Interviewer: The target is a MobA/VirD2-like nuclease domain-containing protein from Lachnospiraceae.

Target sequence: MERVVIRIPDGTYENYNAVDNVIAYILRLDNIRLVGGYGIILTNAKDIIRQFYKVKYYYGKTDGKQIRHYIFSVEKTLYFSPWQVKELGYLLGLYFGNEHQVVFAVHDDSRHLHIHMGINTVAYTNGAYRAYWEIEGLRAYAEKCVDLLTDRVWFGKEMNLGSLKVW

Starting minibinder: MPFPLYFFPEPANLLRMALRLYELLKEAKERGDDSPLEGFNGMTPKEAKQYFIMLLDMFFKRIRR

The two are predicted to dock like this:
């Protein structure tokens, strides 16, 4: 039973304005409190687009797929708040963020909470081009991230119960 | 020649440590092993749970205002 469903939206990611279109879409709700990322300064859509392009120009790599776009849909049975989904967004983003710039935003479509995530296909660490991450590995990682957040709550209860019984 | 990042390397290290520690805690639980964890200065699984919570709290507190 998957607690996070992963999709790649249909679209063209190879044209010269793919970064613009994807990041504008991710940040369309204009709620900075539910935005996160790696390797960027969290300002606004136009500036974050510029930050993605600066890495590409620095390494001279502007061909191929420009940005990878993932949507992570969080099952309602988890009862995660938007803030917990933002925490999940940072955990999921770290799958890419050690080497690649990441921007994500939490979206609420009244049925589910979603994480929309954009990843620069050019690594900031060395300029390596990567446009694809295996979905099976990402899915397994996402399940571990949910376990981690759930277990954090449980571990906290264990520690508090041990303390509270005395004081 | 890495691209010069101005932000986020240090906070990401906290989360990487928490993830690594979480994996070790899961492995120890599966083996029923209360021996000190490798690479965490001799912490037992019980001590490591407290440190894990602290690392996550430090990270998420830093990304909130």
């Amino acid at each position: 039973m998957e607690r996070v469903v992963i999709r790649i939206p249909d679209g063209t990611y190879e044209n010269y304005n793919a970064v613009d279109n994807v990041i504008a879409y991710i940040l369309r709700l204009d709620n900075i409190r539910l935005v996160g990322g790696y390797g960027i300064i969290l300002t606004n859509a136009k500036d974050i687009i510029r930050q993605f392009y600066k890495v590409k120009y620095y390494y001279g790599k502007t061909d191929g797929k420009q940005i990878r776009h993932y949507i992570f849909s969080v099952e309602k049975t988890l009862y995660f708040s938007p803030w917990q989904v933002k925490e999940l967004g940072y955990l999921l983003g770290l799958y890419f963020g050690n080497e690649h710039q990441v921007v994500f935003a939490v979206h609420d479509d009244s049925r589910h909470l979603h994480i929309h995530m954009g990843i620069n296909t050019v690594a900031y660490t060395n300029g390596a081009y990567r446009a694809y991450w295996e979905i099976e590995g990402l899915r397994a990682y996402a399940e571990k991230c949910v376990d981690l957040l759930t277990d954090r709550v449980w571990f906290g209860k264990e520690m508090n119960l041990g303390s509270l019984k005395v004081w | 020649m890495p691209f010069p990042l101005y932000f986020f390397p240090e906070p990401a290290n906290l989360l990487r440590m928490a993830l690594r520690l979480y994996e070790l805690l899961k492995e120890a639980k599966e083996r029923g092993d209360d021996s000190p964890l490798e690479g965490f200065n001799g912490m037992t699984p019980k001590e490591a749970k407290q440190y894990f919570i602290m690392l996550l709290d430090m990270f998420f507190k830093r990304i909130r205002r």

Designer: All structures and binding effects here are computed rather than measured.

Interviewer: Binder L19, in helix 1, packs against target L91 and L148, while binder E23 grazes K144. Can I order L19M with E23R without losing binding?

Designer: No, predicted binding drops sharply, and no reliable pose emerges. Methionine may fit the hydrophobic patch poorly, or arginine may repel K144; the pair doesn't separate these possibilities.

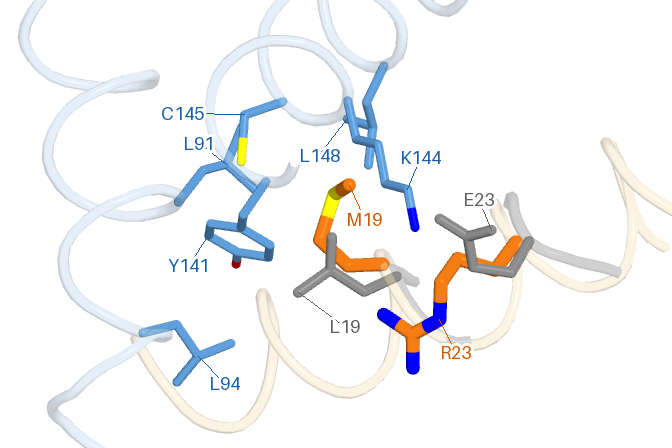
L19M and E23R near target L91, K144 and L148, with old side chains gray, new ones orange and target residues blue. In every panel, a dashed line is a polar contact in that particular model; only those that persist from model to model count as bonds in the text.

Interviewer: In helix 2, binder Q50 touches target M159, and F52 sits against L148, R152 and F155. Are Q50V and F52Y favourable together?

Designer: No, they are predicted to be unfavourable, and the binder's placement becomes uncertain. Burying tyrosine's hydroxyl could be costly, though valine may contribute.

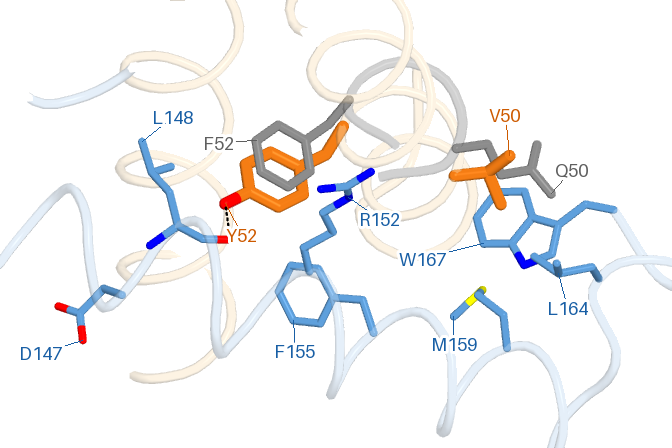
Q50V and F52Y near target L148, R152, F155 and M159.

Interviewer: Briefly: F7A, at a binder loop position without steady target contact?

Designer: Essentially no predicted effect. Alanine touches target I40, but the ring seems dispensable. The starting design remains the baseline.

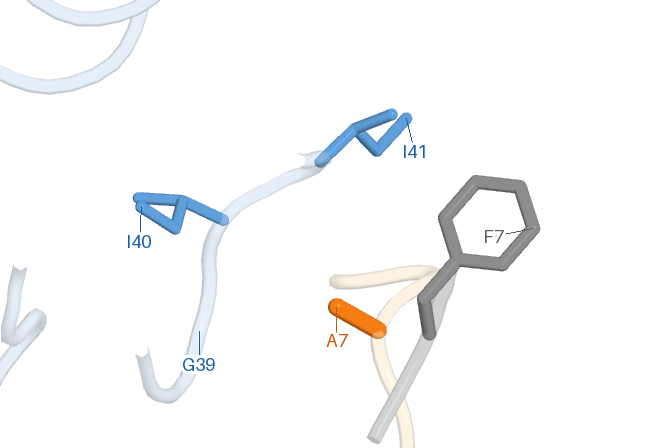
F7A beside target G39, I40 and I41.

Interviewer: Binder M1 makes backbone hydrogen bonds to target Y58 and Y59, and F59 packs against Y90. Can I safely order M1A with F59W?

Designer: No, binding likely drops. A1 keeps only the Y59 bond, while W59 still meets Y90. New contacts appear with target G39, L149 and K86, so the contacts don't readily explain the decline.

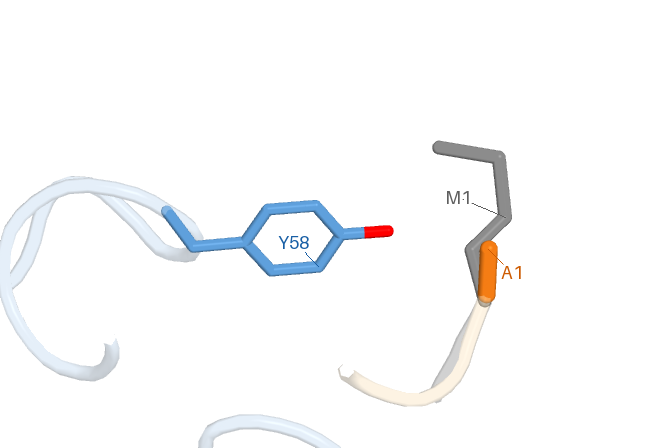
M1A beside target Y58.

Interviewer: Is L19Y alone favourable, replacing the binder leucine against target L91 and L148?

Designer: No, it is strongly unfavourable in the prediction, with no dependable pose. This site probably suits leucine's compact, branched shape and can't accommodate a large ring with a polar tip.

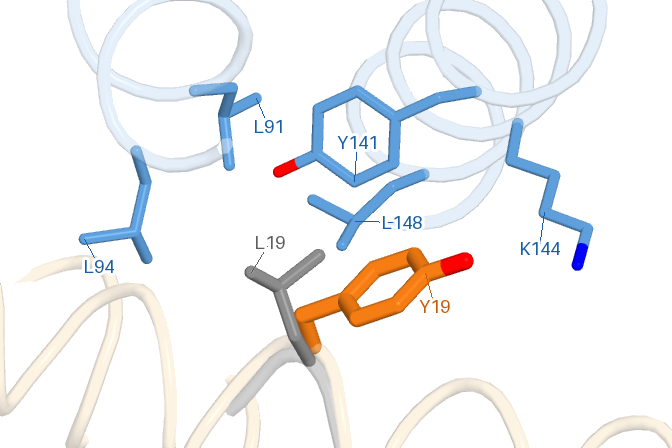
L19Y among target L91, L94, Y141, K144 and L148.

Interviewer: Briefly: Q50K, where the binder's glutamine touches target M159?

Designer: No appreciable computed effect. Lysine also rests on M159, presumably through its hydrocarbon stem, so glutamine's amide appears unnecessary.

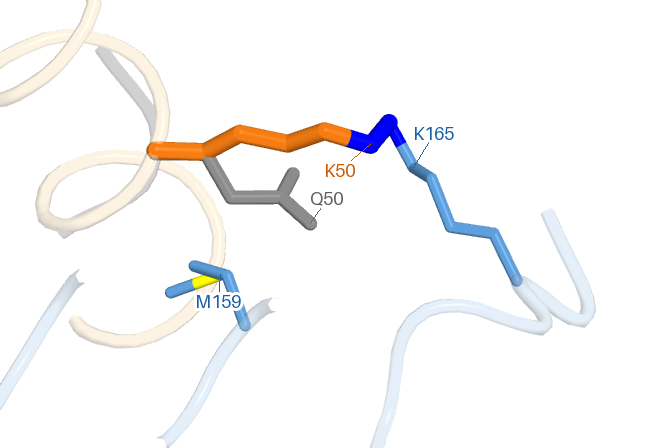
Q50K near target M159 and K165.

Interviewer: Binder L25 brushes target F155, and F60 packs against E87. Can I order L25V with F60G and keep binding?

Designer: No, expect weaker binding. V25 still brushes F155, but G60 hardly reaches E87. Binder I63 gains contacts with K86 and E87, while L15 loses L94 and R16 packs less against N98. Glycine removes packing surface and can destabilize helices, making it a plausible but unproven cause.

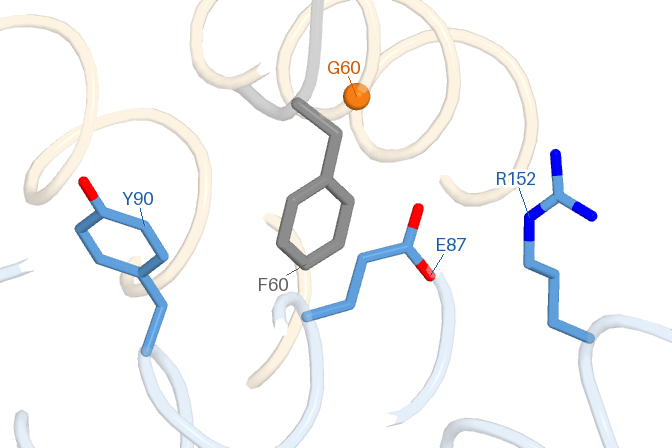
F60G near target E87, Y90 and R152.

Interviewer: Binder K49 lies against target F155 and M159 and forms a salt bridge with E158. Is K49F favourable alongside F7Y, at that loop position lacking steady contact?

Designer: No, the pair is modelled as unfavourable, without a trustworthy pose. Phenylalanine cannot pair with E158, which may matter, although F7Y could share responsibility.

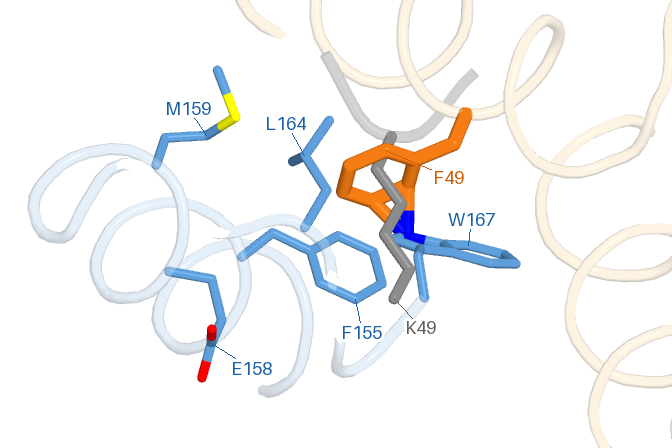
K49F near target F155, E158 and M159.

Interviewer: Briefly: I63V with R64S? Binder I63 touches target Y90, and R64 forms a salt bridge with E87.

Designer: They improve predicted binding and become the baseline. The pose shifts: V63 meets Y38 and Y90, with a backbone hydrogen bond to Y90, and S64 also touches Y90. Binder F59 gains L91 and L94, and L19 gains K144, while L15 leaves Y90 and R16 leaves N98. Smaller side chains may let helix 2 settle better, outweighing the lost salt bridge.

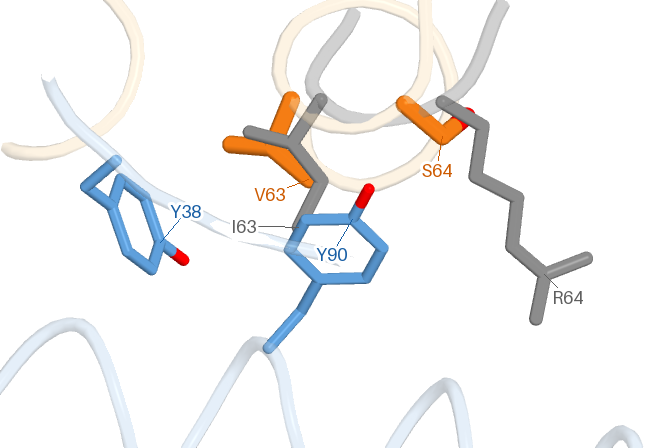
I63V and R64S beside target Y38 and Y90.

Interviewer: Binder F60 now contacts target E87, Y90, L91, L149 and R152, with V63 on Y38 and Y90. Can I order F60Y with V63I without losing binding?

Designer: No, binding likely falls. The pose moves again, with Y60 keeping only E87 and R152, and I63 only Y90. Binder R16 regains its N98 hydrogen bond, but F59 loses L91 and L94. Added bulk at either position may undo the hydrophobic fit.

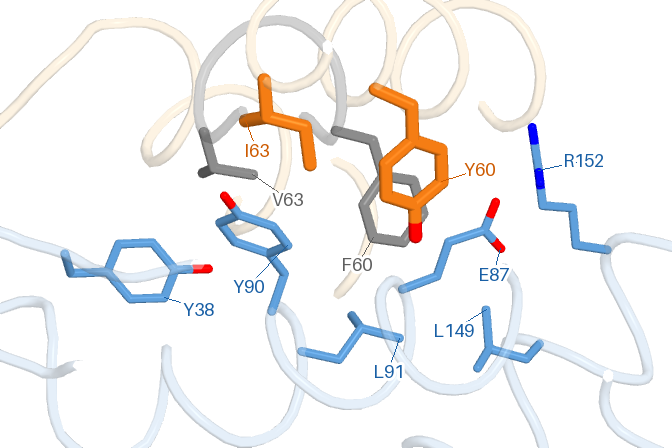
F60Y and V63I near target Y38, E87, Y90, L91, L149 and R152.

Interviewer: Binder Y22 packs against target D147, L148 and D151, and hydrogen bonds to D151. Is Y22H favourable?

Designer: Yes, strongly favourable in the prediction, and it joins the baseline. Histidine keeps those contacts, binder L56 gains L148, and L19 loses K144. Such modest contact changes don't explain so large a gain, but a smaller polar ring may fit better beside the two aspartates.

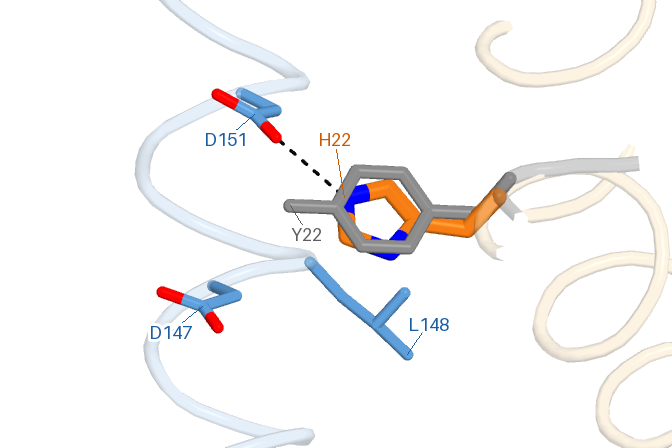
Y22H beside target D147, L148 and D151.

Interviewer: Briefly: A18I, E23D and Q50I together? Binder A18 and E23 only skim target L148 and K144, respectively, and Q50 touches M159.

Designer: They improve computed binding, and all three carry forward. I18 packs against L148, I50 against M159, and D23 has no steady contact. Binder F59 loses Y90. Better hydrophobic coverage is a reasonable explanation, though no single mutation can take the credit.

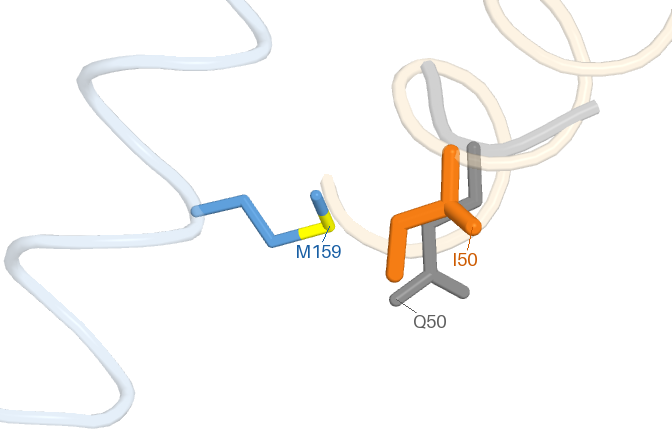
Q50I beside target M159.

Interviewer: Neither binder M17 nor K61 steadily touches the target. Can I order M17Y with K61E without a penalty?

Designer: Yes, binding should hold steady. Both positions stay off the interface, which probably explains the tolerance. Binder A12 picks up N98 and F60 picks up R152, but the baseline stays.

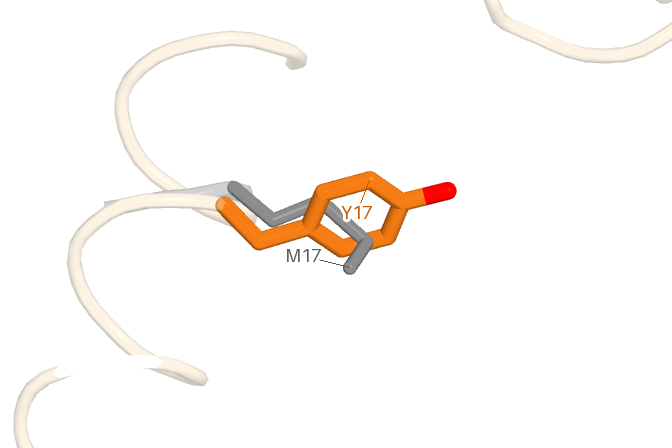
M17Y, with no target residue close enough to draw.

Interviewer: Binder I53 rests on target R152 and F155. Is I53V favourable?

Designer: It is predicted to be neutral, so I53 stays. Valine keeps F155 and trades R152 for M159, while binder F60 reaches R152. Either branched hydrophobic residue seems adequate.

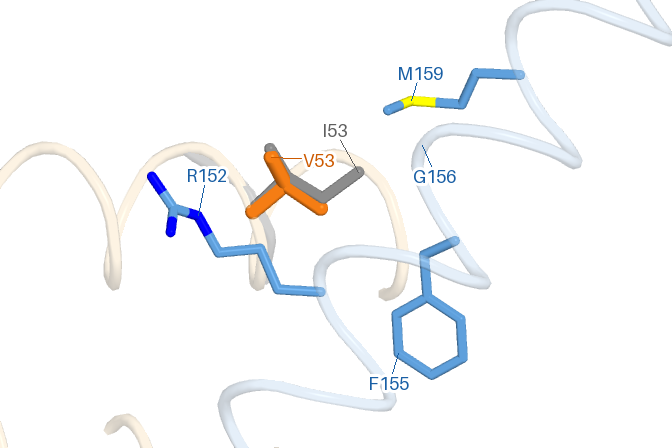
I53V near target R152, F155 and M159.

Interviewer: Briefly: L25K with F60Y? Binder L25 now packs against target F155, and F60 against E87, Y90, L91 and L149.

Designer: They severely impair predicted binding. K25 leaves F155 for a salt bridge with D151, and Y60 trades Y90 and L149 for R152. Binder F52 moves from R152 and F155 to D151, F59 regains Y90, and I50 loses M159. The new charge pair apparently cannot make up for the disrupted packing.

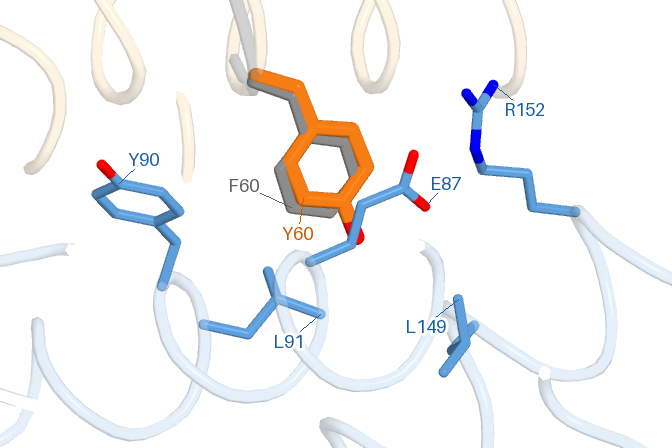
F60Y near target E87, Y90, L91, L149 and R152.

Interviewer: Binder P2, in the loop, and N13, in helix 1, lack steady target contacts. Can I order P2K with N13E and retain binding?

Designer: Yes, binding should be about unchanged. K2 makes a backbone hydrogen bond to target Y58, and E13 remains without a steady partner. Neither side chain appears important, and neither mutation is kept.

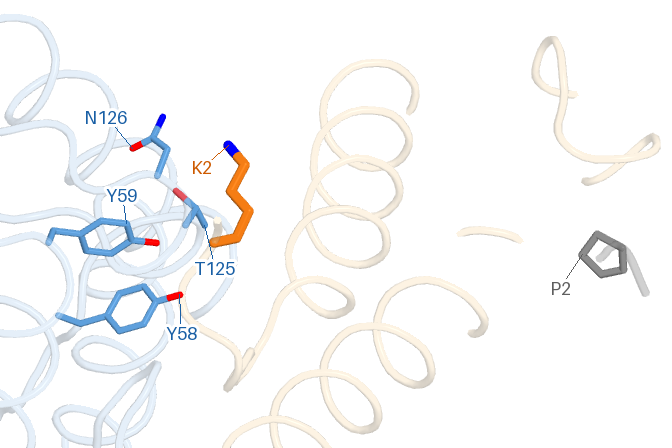
P2K near target Y58, Y59, T125 and N126.

Interviewer: Which design comes out best overall?

Designer: The one carrying A18I, Y22H, E23D, Q50I, I63V and R64S. Its predicted binding is far better than the start's, with a confidently modelled interface.

Final sequence: MPFPLYFFPEPANLLRMILRLHDLLKEAKERGDDSPLEGFNGMTPKEAKIYFIMLLDMFFKRVSR

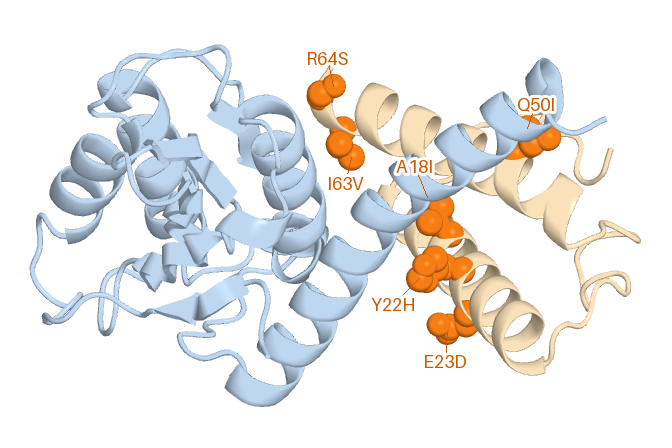
The final complex, with the target pale blue, the binder pale orange and side chains that differ from the start as orange spheres.

Interviewer: What does this target want from a binder?

Designer: The predictions favor two helices covering a largely hydrophobic surface. Binder L15 and F59 cover target L91 and L94, while I18, L19, F52 and L56 surround L148. Binder L25, F52 and I53 meet F155, and I50 covers M159. F60 reaches E87, Y90, L91 and L149, with the smaller V63 and S64 against Y90.

Among polar contacts, they favor binder H22 hydrogen bonding to target D151, and the best model has salt bridges from K49 to E158 and from D57 to R152. Positions 2, 13, 17 and 61 appear tolerant, and 53 accepts valine.

They argue against tyrosine at 19. With less certainty, since these mutations come in pairs, they also discourage tyrosine at 52 or 60, glycine at 60, tryptophan at 59, lysine at 25 and phenylalanine at 49. Overall, they favor well-fitted hydrophobic side chains over added bulk or a salt bridge gained at the expense of packing.